The target is a DUF3870 domain-containing protein from Clostridium: MRKNKIFISAYSKLPQGISAAEIYVEAAMSLVVDRNTGTIYDMECTLATDIAKEYIKDIVVGRNINQIDDIIQDIKDNYLGTAQRAVIAVLTNCYKRYMLVHVNFDENK

The starting design is a 75-residue minibinder: SRRFRERIRDLIDFLREYDSPYSRIFREVLEEDLNNPEAIDRAMRELKRRAPGISDRKLRLFKRLAEVFLNDEYQ

In silico complex, binder last:
Amino acid sequence: MRKNKIFISAYSKLPQGISAAEIYVEAAMSLVVDRNTGTIYDMECTLATDIAKEYIKDIVVGRNINQIDDIIQDIKDNYLGTAQRAVIAVLTNCYKRYMLVHVNFDENK
Amino acid sequence: SRRFRERIRDLIDFLREYDSPYSRIFREVLEEDLNNPEAIDRAMRELKRRAPGISDRKLRLFKRLAEVFLNDEYQ
Repeated sequence: MRKNKIFISAYSKLPQGISAAEIYVEAAMSLVVDRNTGTIYDMECTLATDIAKEYIKDIVVGRNINQIDDIIQDIKDNYLGTAQRAVIAVLTNCYKRYMLVHVNFDENK
Repeated sequence: SRRFRERIRDLIDFLREYDSPYSRIFREVLEEDLNNPEAIDRAMRELKRRAPGISDRKLRLFKRLAEVFLNDEYQ
């Protein structure tokens, strides 16, 4: 039985370009999205602080994953934390997986 | 550029995770020449030609997926 709300998760590992030693910022993100419309119902991510998690959740939940450029721009403009690039990367990886669901399986609802 | 070839390789590997007739056509065309700057356009034309039942929506999804892999703004 195919559910309307689907679970998508992704992981990202980005180098931190601040020091001579290679340092990576890792992020994981899980989304609950509407299979057919792309509406994001829920989000969890592995940011270091609860404030950061809630802030990204407030930007993302209620938006449409197909409008990822708008979501990314809001993160760029308003989330000025050190993990910004990791968040954008892991959100983008979730988007890739959402697109793959539609590319390979079902065109119609 | 060298990054172009790497990004095409990444897209090919990604499409292998969920093998389907459409993704197979797209991937096979890309595999013919990883350095071809027209690789995406050629893959889109071959998809239309070899899968005439493919919807415009699905064609746009393949093009969008390629854009996300190749565009510096998503890196």

The site centers on a target helix running through T92, Y95, K96, R97, M99, L100 and H102 to N104, with the loop F105 to E107 beyond it and D69 on a neighboring helix. The binder lays its fourth helix along this surface, while its first helix and the following loop approach R97, L100 and N104. All structures and binding effects here are computed, and none has been tested by experiment.

## Variant 1: position 14

Binder F14, in the first helix, lies against target K96, R97 and L100. What does F14->A do?

Prediction: The complex is stabilized, and this becomes the running best. A14 reaches only L100, but binder Y18 gains a hydrogen bond to target R97, and binder L65 shifts its contact from K96 to L100. Removing the ring may let its neighbors settle better.

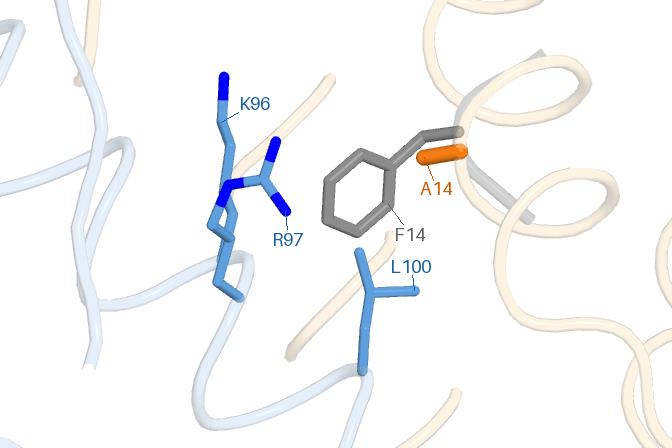
F14->A beside target K96, R97 and L100, with the old side chain gray, the new one orange and target residues blue. Here and below, any dashes link polar atoms that lie close in one sampled model; the text counts only contacts that most of the models share.

## Variant 2: positions 55 and 65

Binder S55, in a loop, grazes target E107, while L65, in the fourth helix, rests on M99 and L100. How does S55->F + L65->P fare?

Prediction: The calculation strongly disfavors it and finds no reliable binding pose. Proline lacks the backbone NH that a helix needs, making it the likelier cause, though the two changes are not separated.

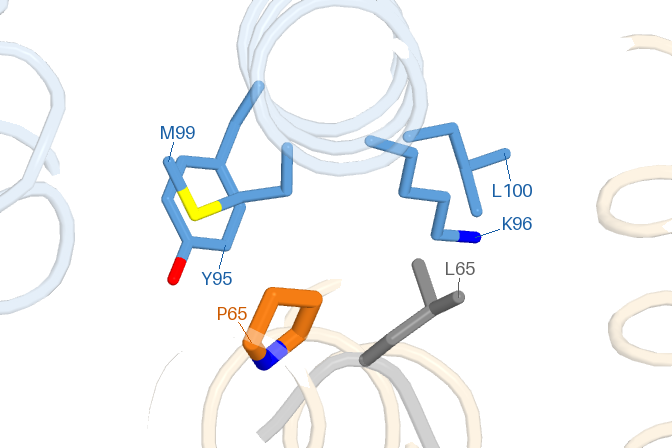
L65->P near target Y95, K96, M99 and L100.

## Variant 3: position 65

Alanine suits a helix but is small. What if L65->A replaces the binder leucine that meets target M99 and L100?

Prediction: The variant is predicted to bind more weakly. A65 only brushes M99 and V103, and binder Y18 loses its hydrogen bonds to R97 and N104. A methyl group probably leaves this hydrophobic patch underfilled.

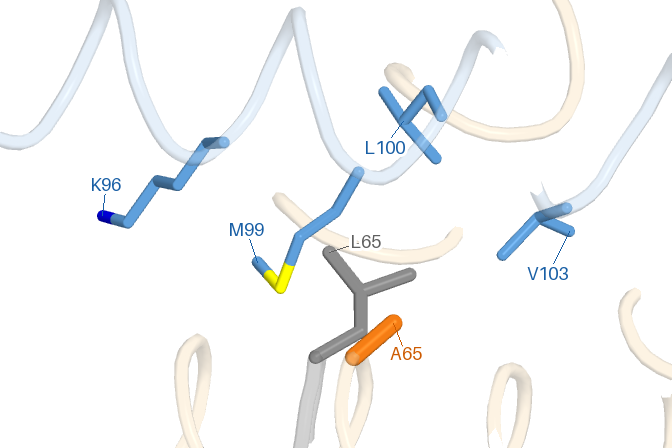
L65->A with target K96, M99, L100 and V103.

## Variant 4: position 65

And L65->F, which offers target M99 and L100 an aromatic ring?

Prediction: Predicted affinity decreases sharply. F65 touches K96 as well as M99 and L100, but binder A14 loses L100 and binder L61 loses V103. The ring may hold the surrounding surfaces apart, so an added contact need not mean a better fit.

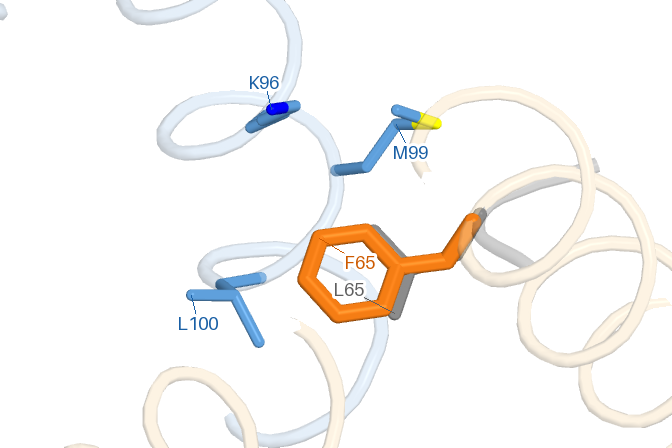
L65->F with target K96, M99 and L100.

## Variant 5: positions 58 and 69

In the binder's fourth helix, K58 hydrogen-bonds to the backbone of target H102 and V103 and forms a salt bridge with E107. Binder F69 leans on target K96. What comes of K58->R + F69->Y?

Prediction: The modelled interaction gets stronger, and both changes enter the running best. R58 gives up the E107 bridge but adds a hydrogen bond to the F105 backbone, while Y69 stays on K96. Arginine's broad donor group plausibly suits the carbonyls exposed where the target helix ends, although either change could be responsible.

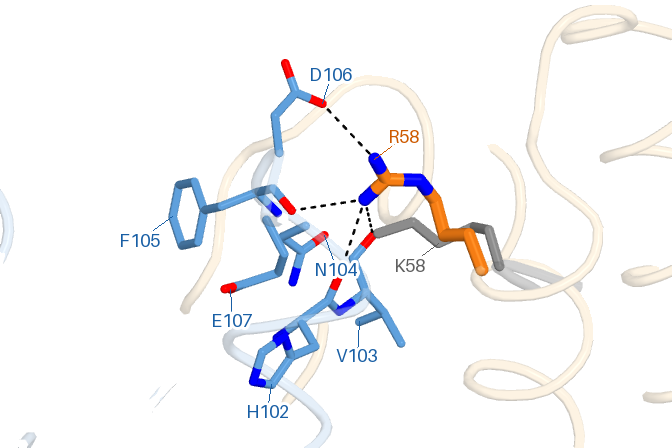
K58->R beside the target stretch from H102 to E107.

## Variant 6: positions 61, 64 and 65

Binder L61 touches target H102. Binder R64 forms a salt bridge with D69, hydrogen-bonds to Y95 and lies along Y95 and M99, and L65 covers M99 and L100. What is the effect of L61->I + R64->H + L65->K?

Prediction: The complex is greatly destabilized, with no dependable pose. Histidine is probably too short and too weakly charged to replace the arginine, and lysine brings charge to a hydrophobic patch. Their separate costs are unknown.

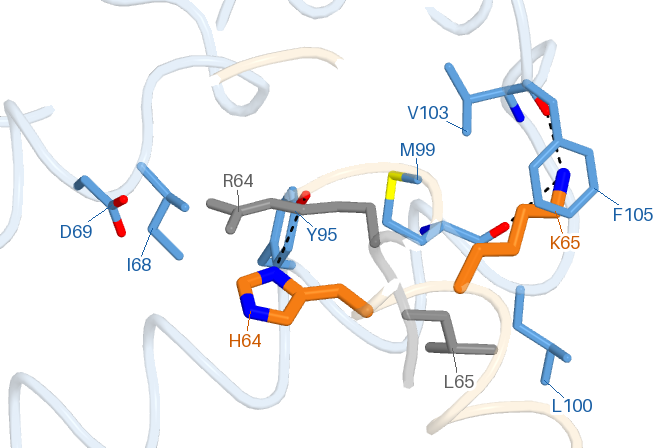
L65->K and R64->H near target D69, Y95, M99 and L100.

## Variant 7: positions 18, 61 and 68

Binder Y18, in the loop after the first helix, hydrogen-bonds to target R97 and contacts L100. Binder L61 meets H102, and V68 meets Y95, K96 and M99. What about Y18->L + L61->A + V68->L?

Prediction: This variant is predicted to bind more tightly and becomes the running best. L18 nestles against L100, N104 and F105, with a backbone hydrogen bond to N104. A61 keeps H102, and L68 keeps Y95 and K96. Binder R57 now bonds to the backbone of H102 and F105, and L65 regains K96. The surfaces may fit more closely, but no single change can take the credit.

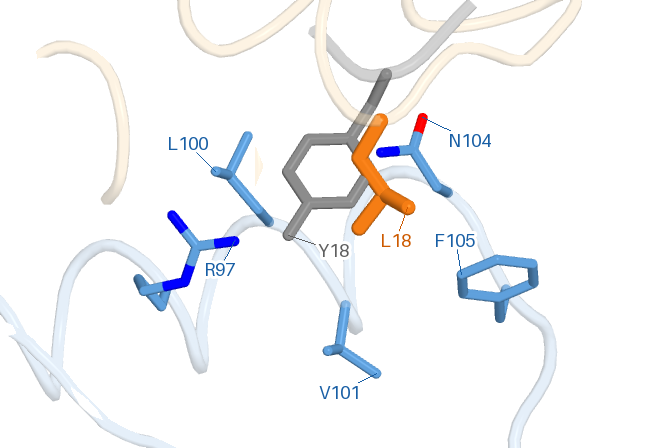
Y18->L with target R97, L100, N104 and F105.

## Variant 8: positions 18, 58 and 65

Binder L18 contacts target L100, N104 and F105. Binder R58 now bonds to the V103 and F105 backbone and pairs with D106, while L65 touches K96, M99, L100 and V103. How does L18->F + R58->E + L65->K compare?

Prediction: It is heavily disfavored, and the model cannot place the binder with confidence. Glutamate cannot donate to backbone carbonyls and would repel D106, while lysine again puts charge at 65. Either could be enough.

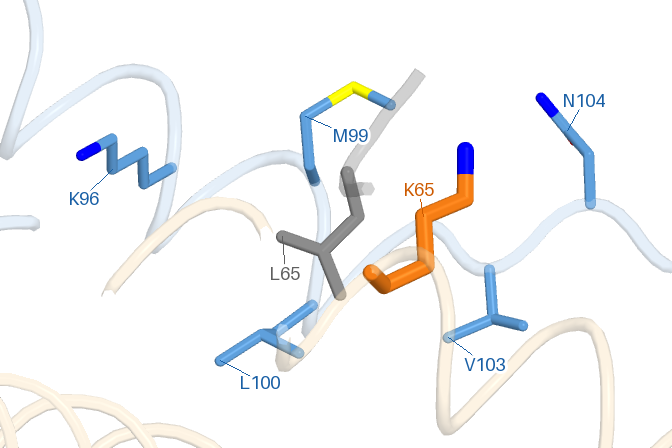
L65->K among target K96, M99, L100 and V103.

## Variant 9: positions 72 and 73

In the binder's last loop, D72 has no lasting target contact, and E73 sits near the like-charged target D69. What follows from D72->P + E73->R?

Prediction: Predicted affinity is essentially unchanged, so neither change is kept. P72 stays clear of the target and R73 only skims D69. The original repulsion is probably mild at this edge of the site.

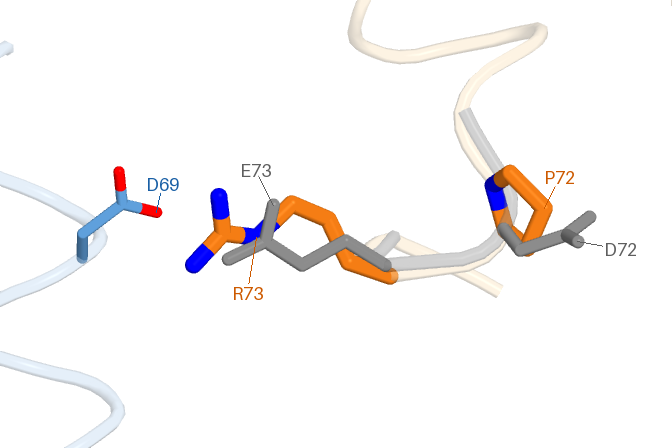
E73->R and D72->P near target D69.

## Variant 10: position 65

Binder L65 sits among target K96, M99, L100 and V103. Can arginine, with its long aliphatic stem, stand in through L65->R?

Prediction: The modelled interaction gets much weaker, and no credible pose emerges. Burying a positive charge among hydrophobic side chains, close to K96, is the likely cost. This also supports suspicion of the earlier lysines.

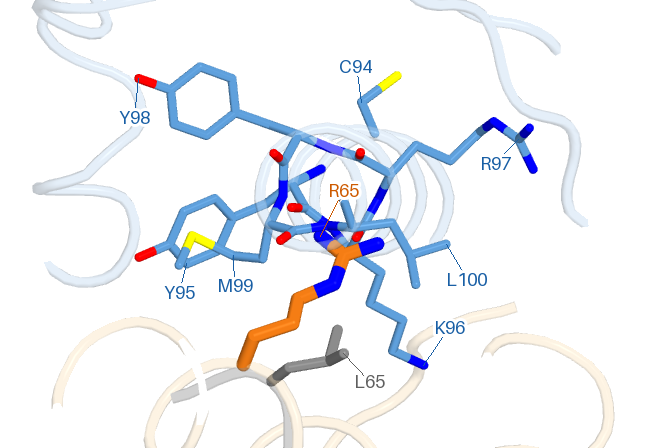
L65->R laid onto the earlier design's pose, beside the target stretch from C94 to L100.

## Variant 11: position 65

L65->I keeps the size and hydrophobicity of the binder residue facing target K96, M99, L100 and V103. How does the isomer do?

Prediction: It is predicted to bind far more weakly. I65 holds M99 and L100 but loses K96 and V103, and binder R57 loses its bonds to the target backbone. Branching next to the main chain seems to put the bulk in the wrong place, so shape appears to matter as well as hydrophobicity.

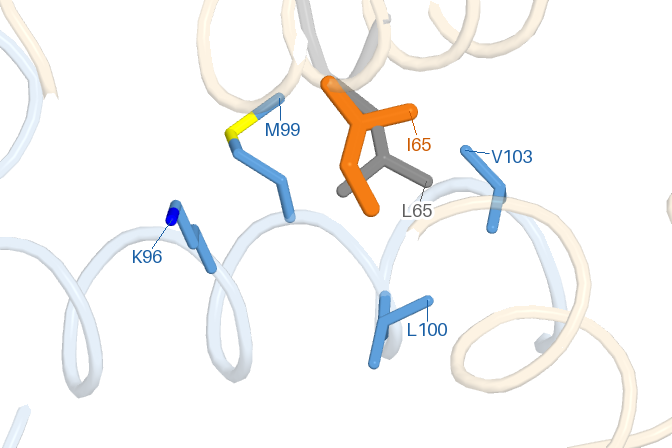
L65->I with target K96, M99, L100 and V103.

## Variant 12: position 61

Binder A61 sits against target H102. What happens when A61->M lengthens it?

Prediction: The calculation disfavors this by a wide margin. M61 reaches M99 as well as H102, but binder R57 loses its hydrogen bonds to H102 and F105. The long side chain may crowd a close approach between the helices, although earlier designs accommodate leucine here.

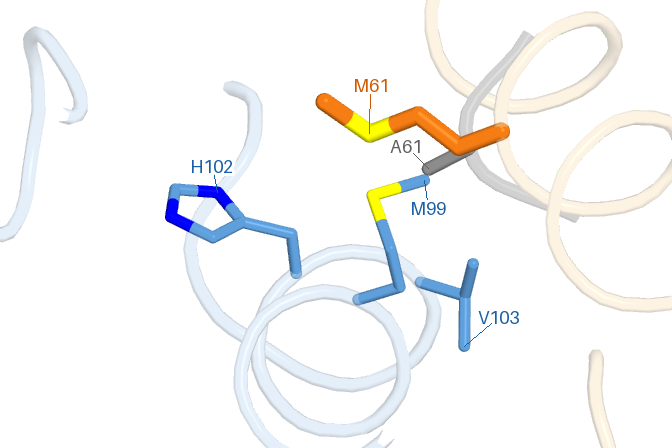
A61->M with target M99, H102 and V103.

## Variant 13: positions 18, 58 and 74

Binder L18 lies on target L100, N104 and F105, and R58 engages V103, F105 and D106. In the last loop, binder Y74 hydrogen-bonds to D69 and touches T92. What does L18->G + R58->Q + Y74->N bring?

Prediction: Predicted affinity decreases. G18 hardly reaches N104, Q58 retains only the V103 backbone bond, and N74 moves to target A89. Binder D72 gains a salt bridge with K96, but this apparently cannot offset thinner contacts at all three positions.

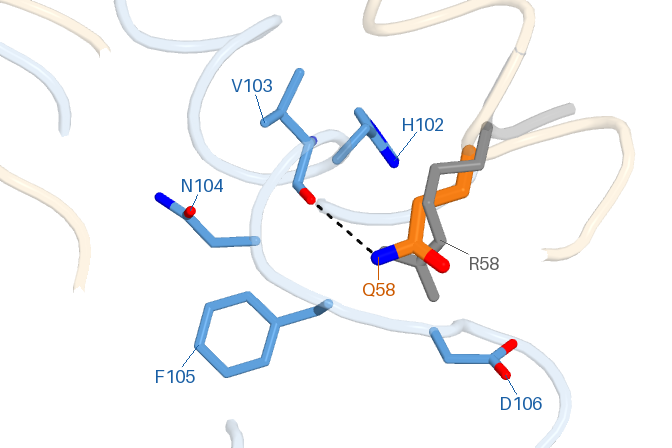
R58->Q beside the target stretch from H102 to D106.

## Variant 14: position 57

Binder R57, in the fourth helix, hydrogen-bonds to target H102 and the F105 backbone and rests against E107. What does R57->K do?

Prediction: The modelled interaction stays about as strong, and the running best keeps its arginine. K57 exchanges those hydrogen bonds for a salt bridge with E107. The trade seems even, which cautions against blaming other variants' losses on the R57 bonds alone.

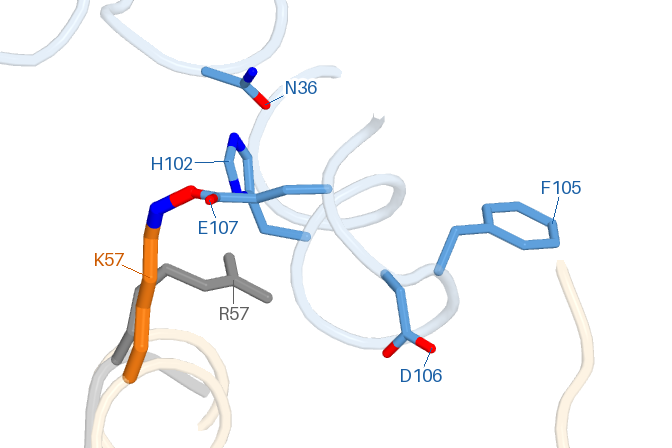
R57->K with target H102, F105, D106 and E107.

## Variant 15: positions 8 and 16

Binder I8 and R16, both in the first helix, make no persistent contact with the target. Does I8->M + R16->A matter?

Prediction: The pair destabilizes the complex. Neither new residue reaches the target, yet binder S23 loses its hydrogen bond to N104, S20 loosens against N104, and R57 swaps its H102 backbone bond for one to N36. Direct contacts do not explain this, though a shift within the binder might.

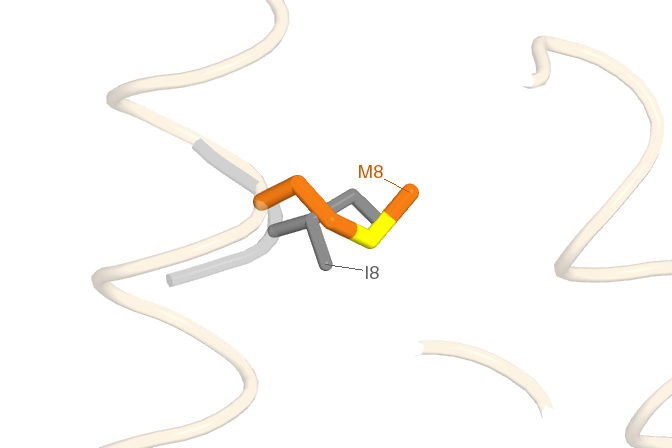
I8->M, with no target residue close enough to draw.

## Variant 16: position 64

Binder R64 pairs with target D69, hydrogen-bonds to Y95 and lies across Y95 and M99. What is the result of R64->A?

Prediction: Predicted affinity decreases steeply. A64 makes only faint contact with M99, and the links to D69 and Y95 disappear. Binder L68 picks up M99, which seems a poor replacement for the arginine's polar and nonpolar contacts.

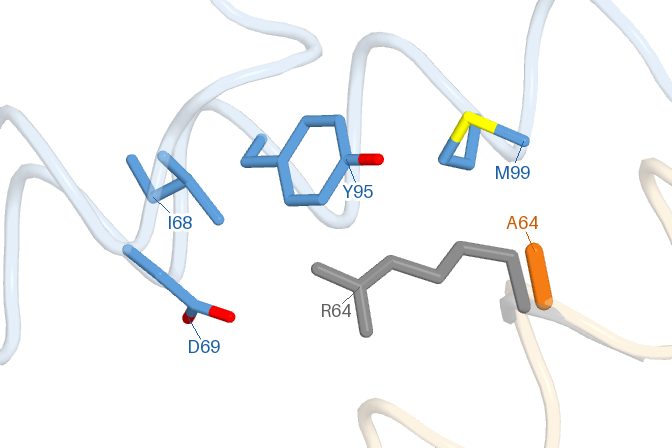
R64->A with target I68, D69, Y95 and M99.

## Variant 17: positions 57, 62 and 65

Binder R57 bonds to target H102 and F105, F62 rests on V103, and L65 occupies the patch around M99 and L100. How does R57->K + F62->M + L65->K fare?

Prediction: It is strongly disfavored, with no trustworthy pose. Since R57->K alone is neutral and L65->R alone loses the pose, the charge at 65 is the likeliest cause. The effect of F62->M remains unknown.

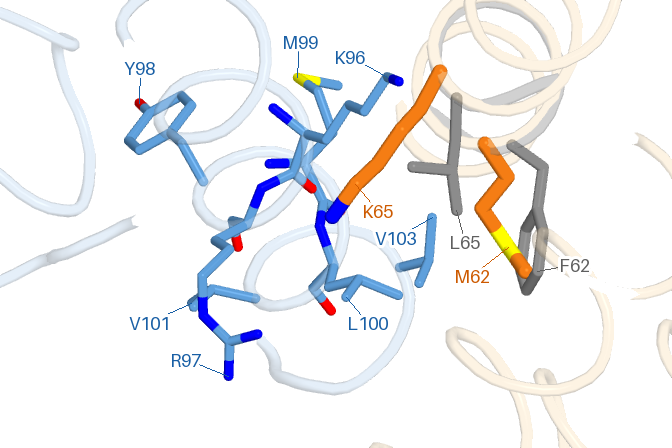
L65->K and F62->M laid onto the earlier design's pose, near target K96, M99, L100 and V103.

## Variant 18: position 64

R64->F puts a large, uncharged ring where the binder's arginine meets target D69, Y95 and M99. Can it do the same work?

Prediction: The variant is predicted to bind much more weakly. F64 contacts M99 but neither D69 nor Y95. Taken with the alanine result, this suggests that the position needs arginine's charge and hydrogen bonding, which bulk cannot supply.

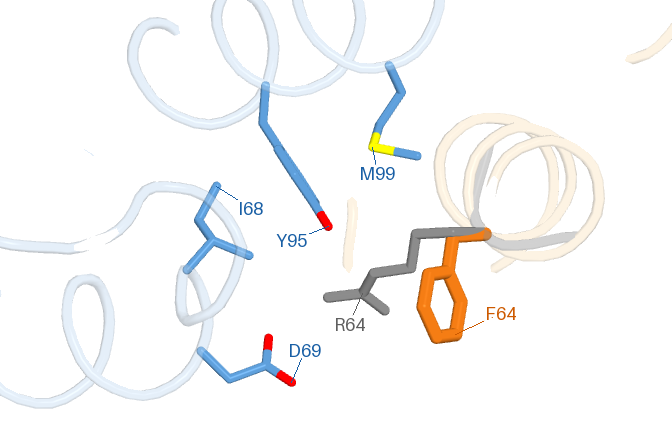
R64->F with target I68, D69, Y95 and M99.

## Variant 19: position 54

Binder I54 lies in the loop before the fourth helix, without regular target contact. What does I54->V change?

Prediction: The calculation shows no real preference, and the running best stands. V54 also stays off the target, so one methyl group probably matters little here.

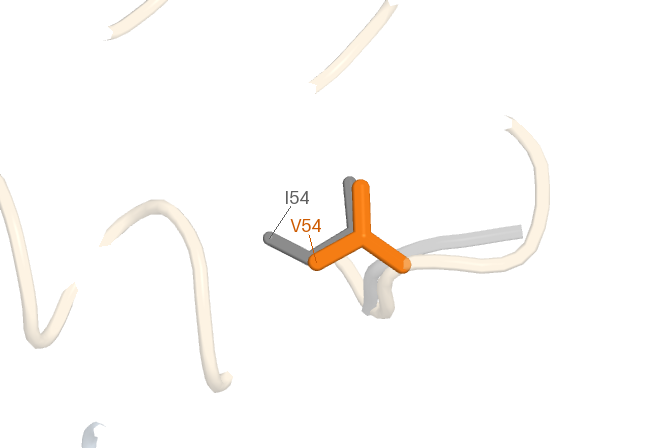
I54->V, with no target residue near enough to show.

## What this target wants

The best design overall comes from variant 7 and carries F14->A + Y18->L + K58->R + L61->A + V68->L + F69->Y. It is predicted to bind far more tightly than the start, with a confidently modelled interface.

Its sequence is: SRRFRERIRDLIDALRELDSPYSRIFREVLEEDLNNPEAIDRAMRELKRRAPGISDRRLRAFKRLAELYLNDEYQ

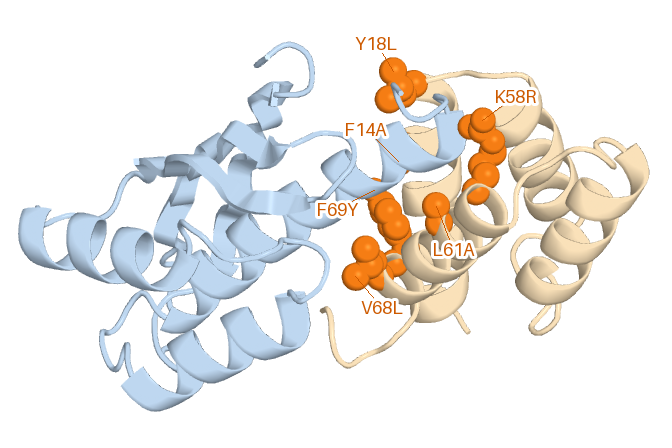
The final complex, with the target pale blue, the binder pale orange and side chains that differ from the start as orange spheres.

The predictions favor a closely fitted hydrophobic center with positive charges on either side. Binder 65 should be leucine, set among target K96, M99, L100 and V103, since smaller, aromatic, beta-branched and charged replacements all lose ground. Binder 64 favors arginine, which reaches D69 and Y95. At the end of the target helix, the favored design has arginine at 58 bonding to the backbone and pairing with D106, while 57 accepts arginine or lysine.

Around this center, the calculations favor alanine over phenylalanine at binder 14 and over methionine at 61. Leucines at 18 and 68 and tyrosine at 69 supply further packing, though each is supported only in combination. Binder S20 and S23 hydrogen-bond to target N104, and Y74 to D69, while the changes tried at 54, 72 and 73 make little difference. The predictions argue against charge at 65, removing the arginine at 64, adding bulk at 14 or 61 merely to gain contacts, and assuming that residues away from the interface can be changed freely.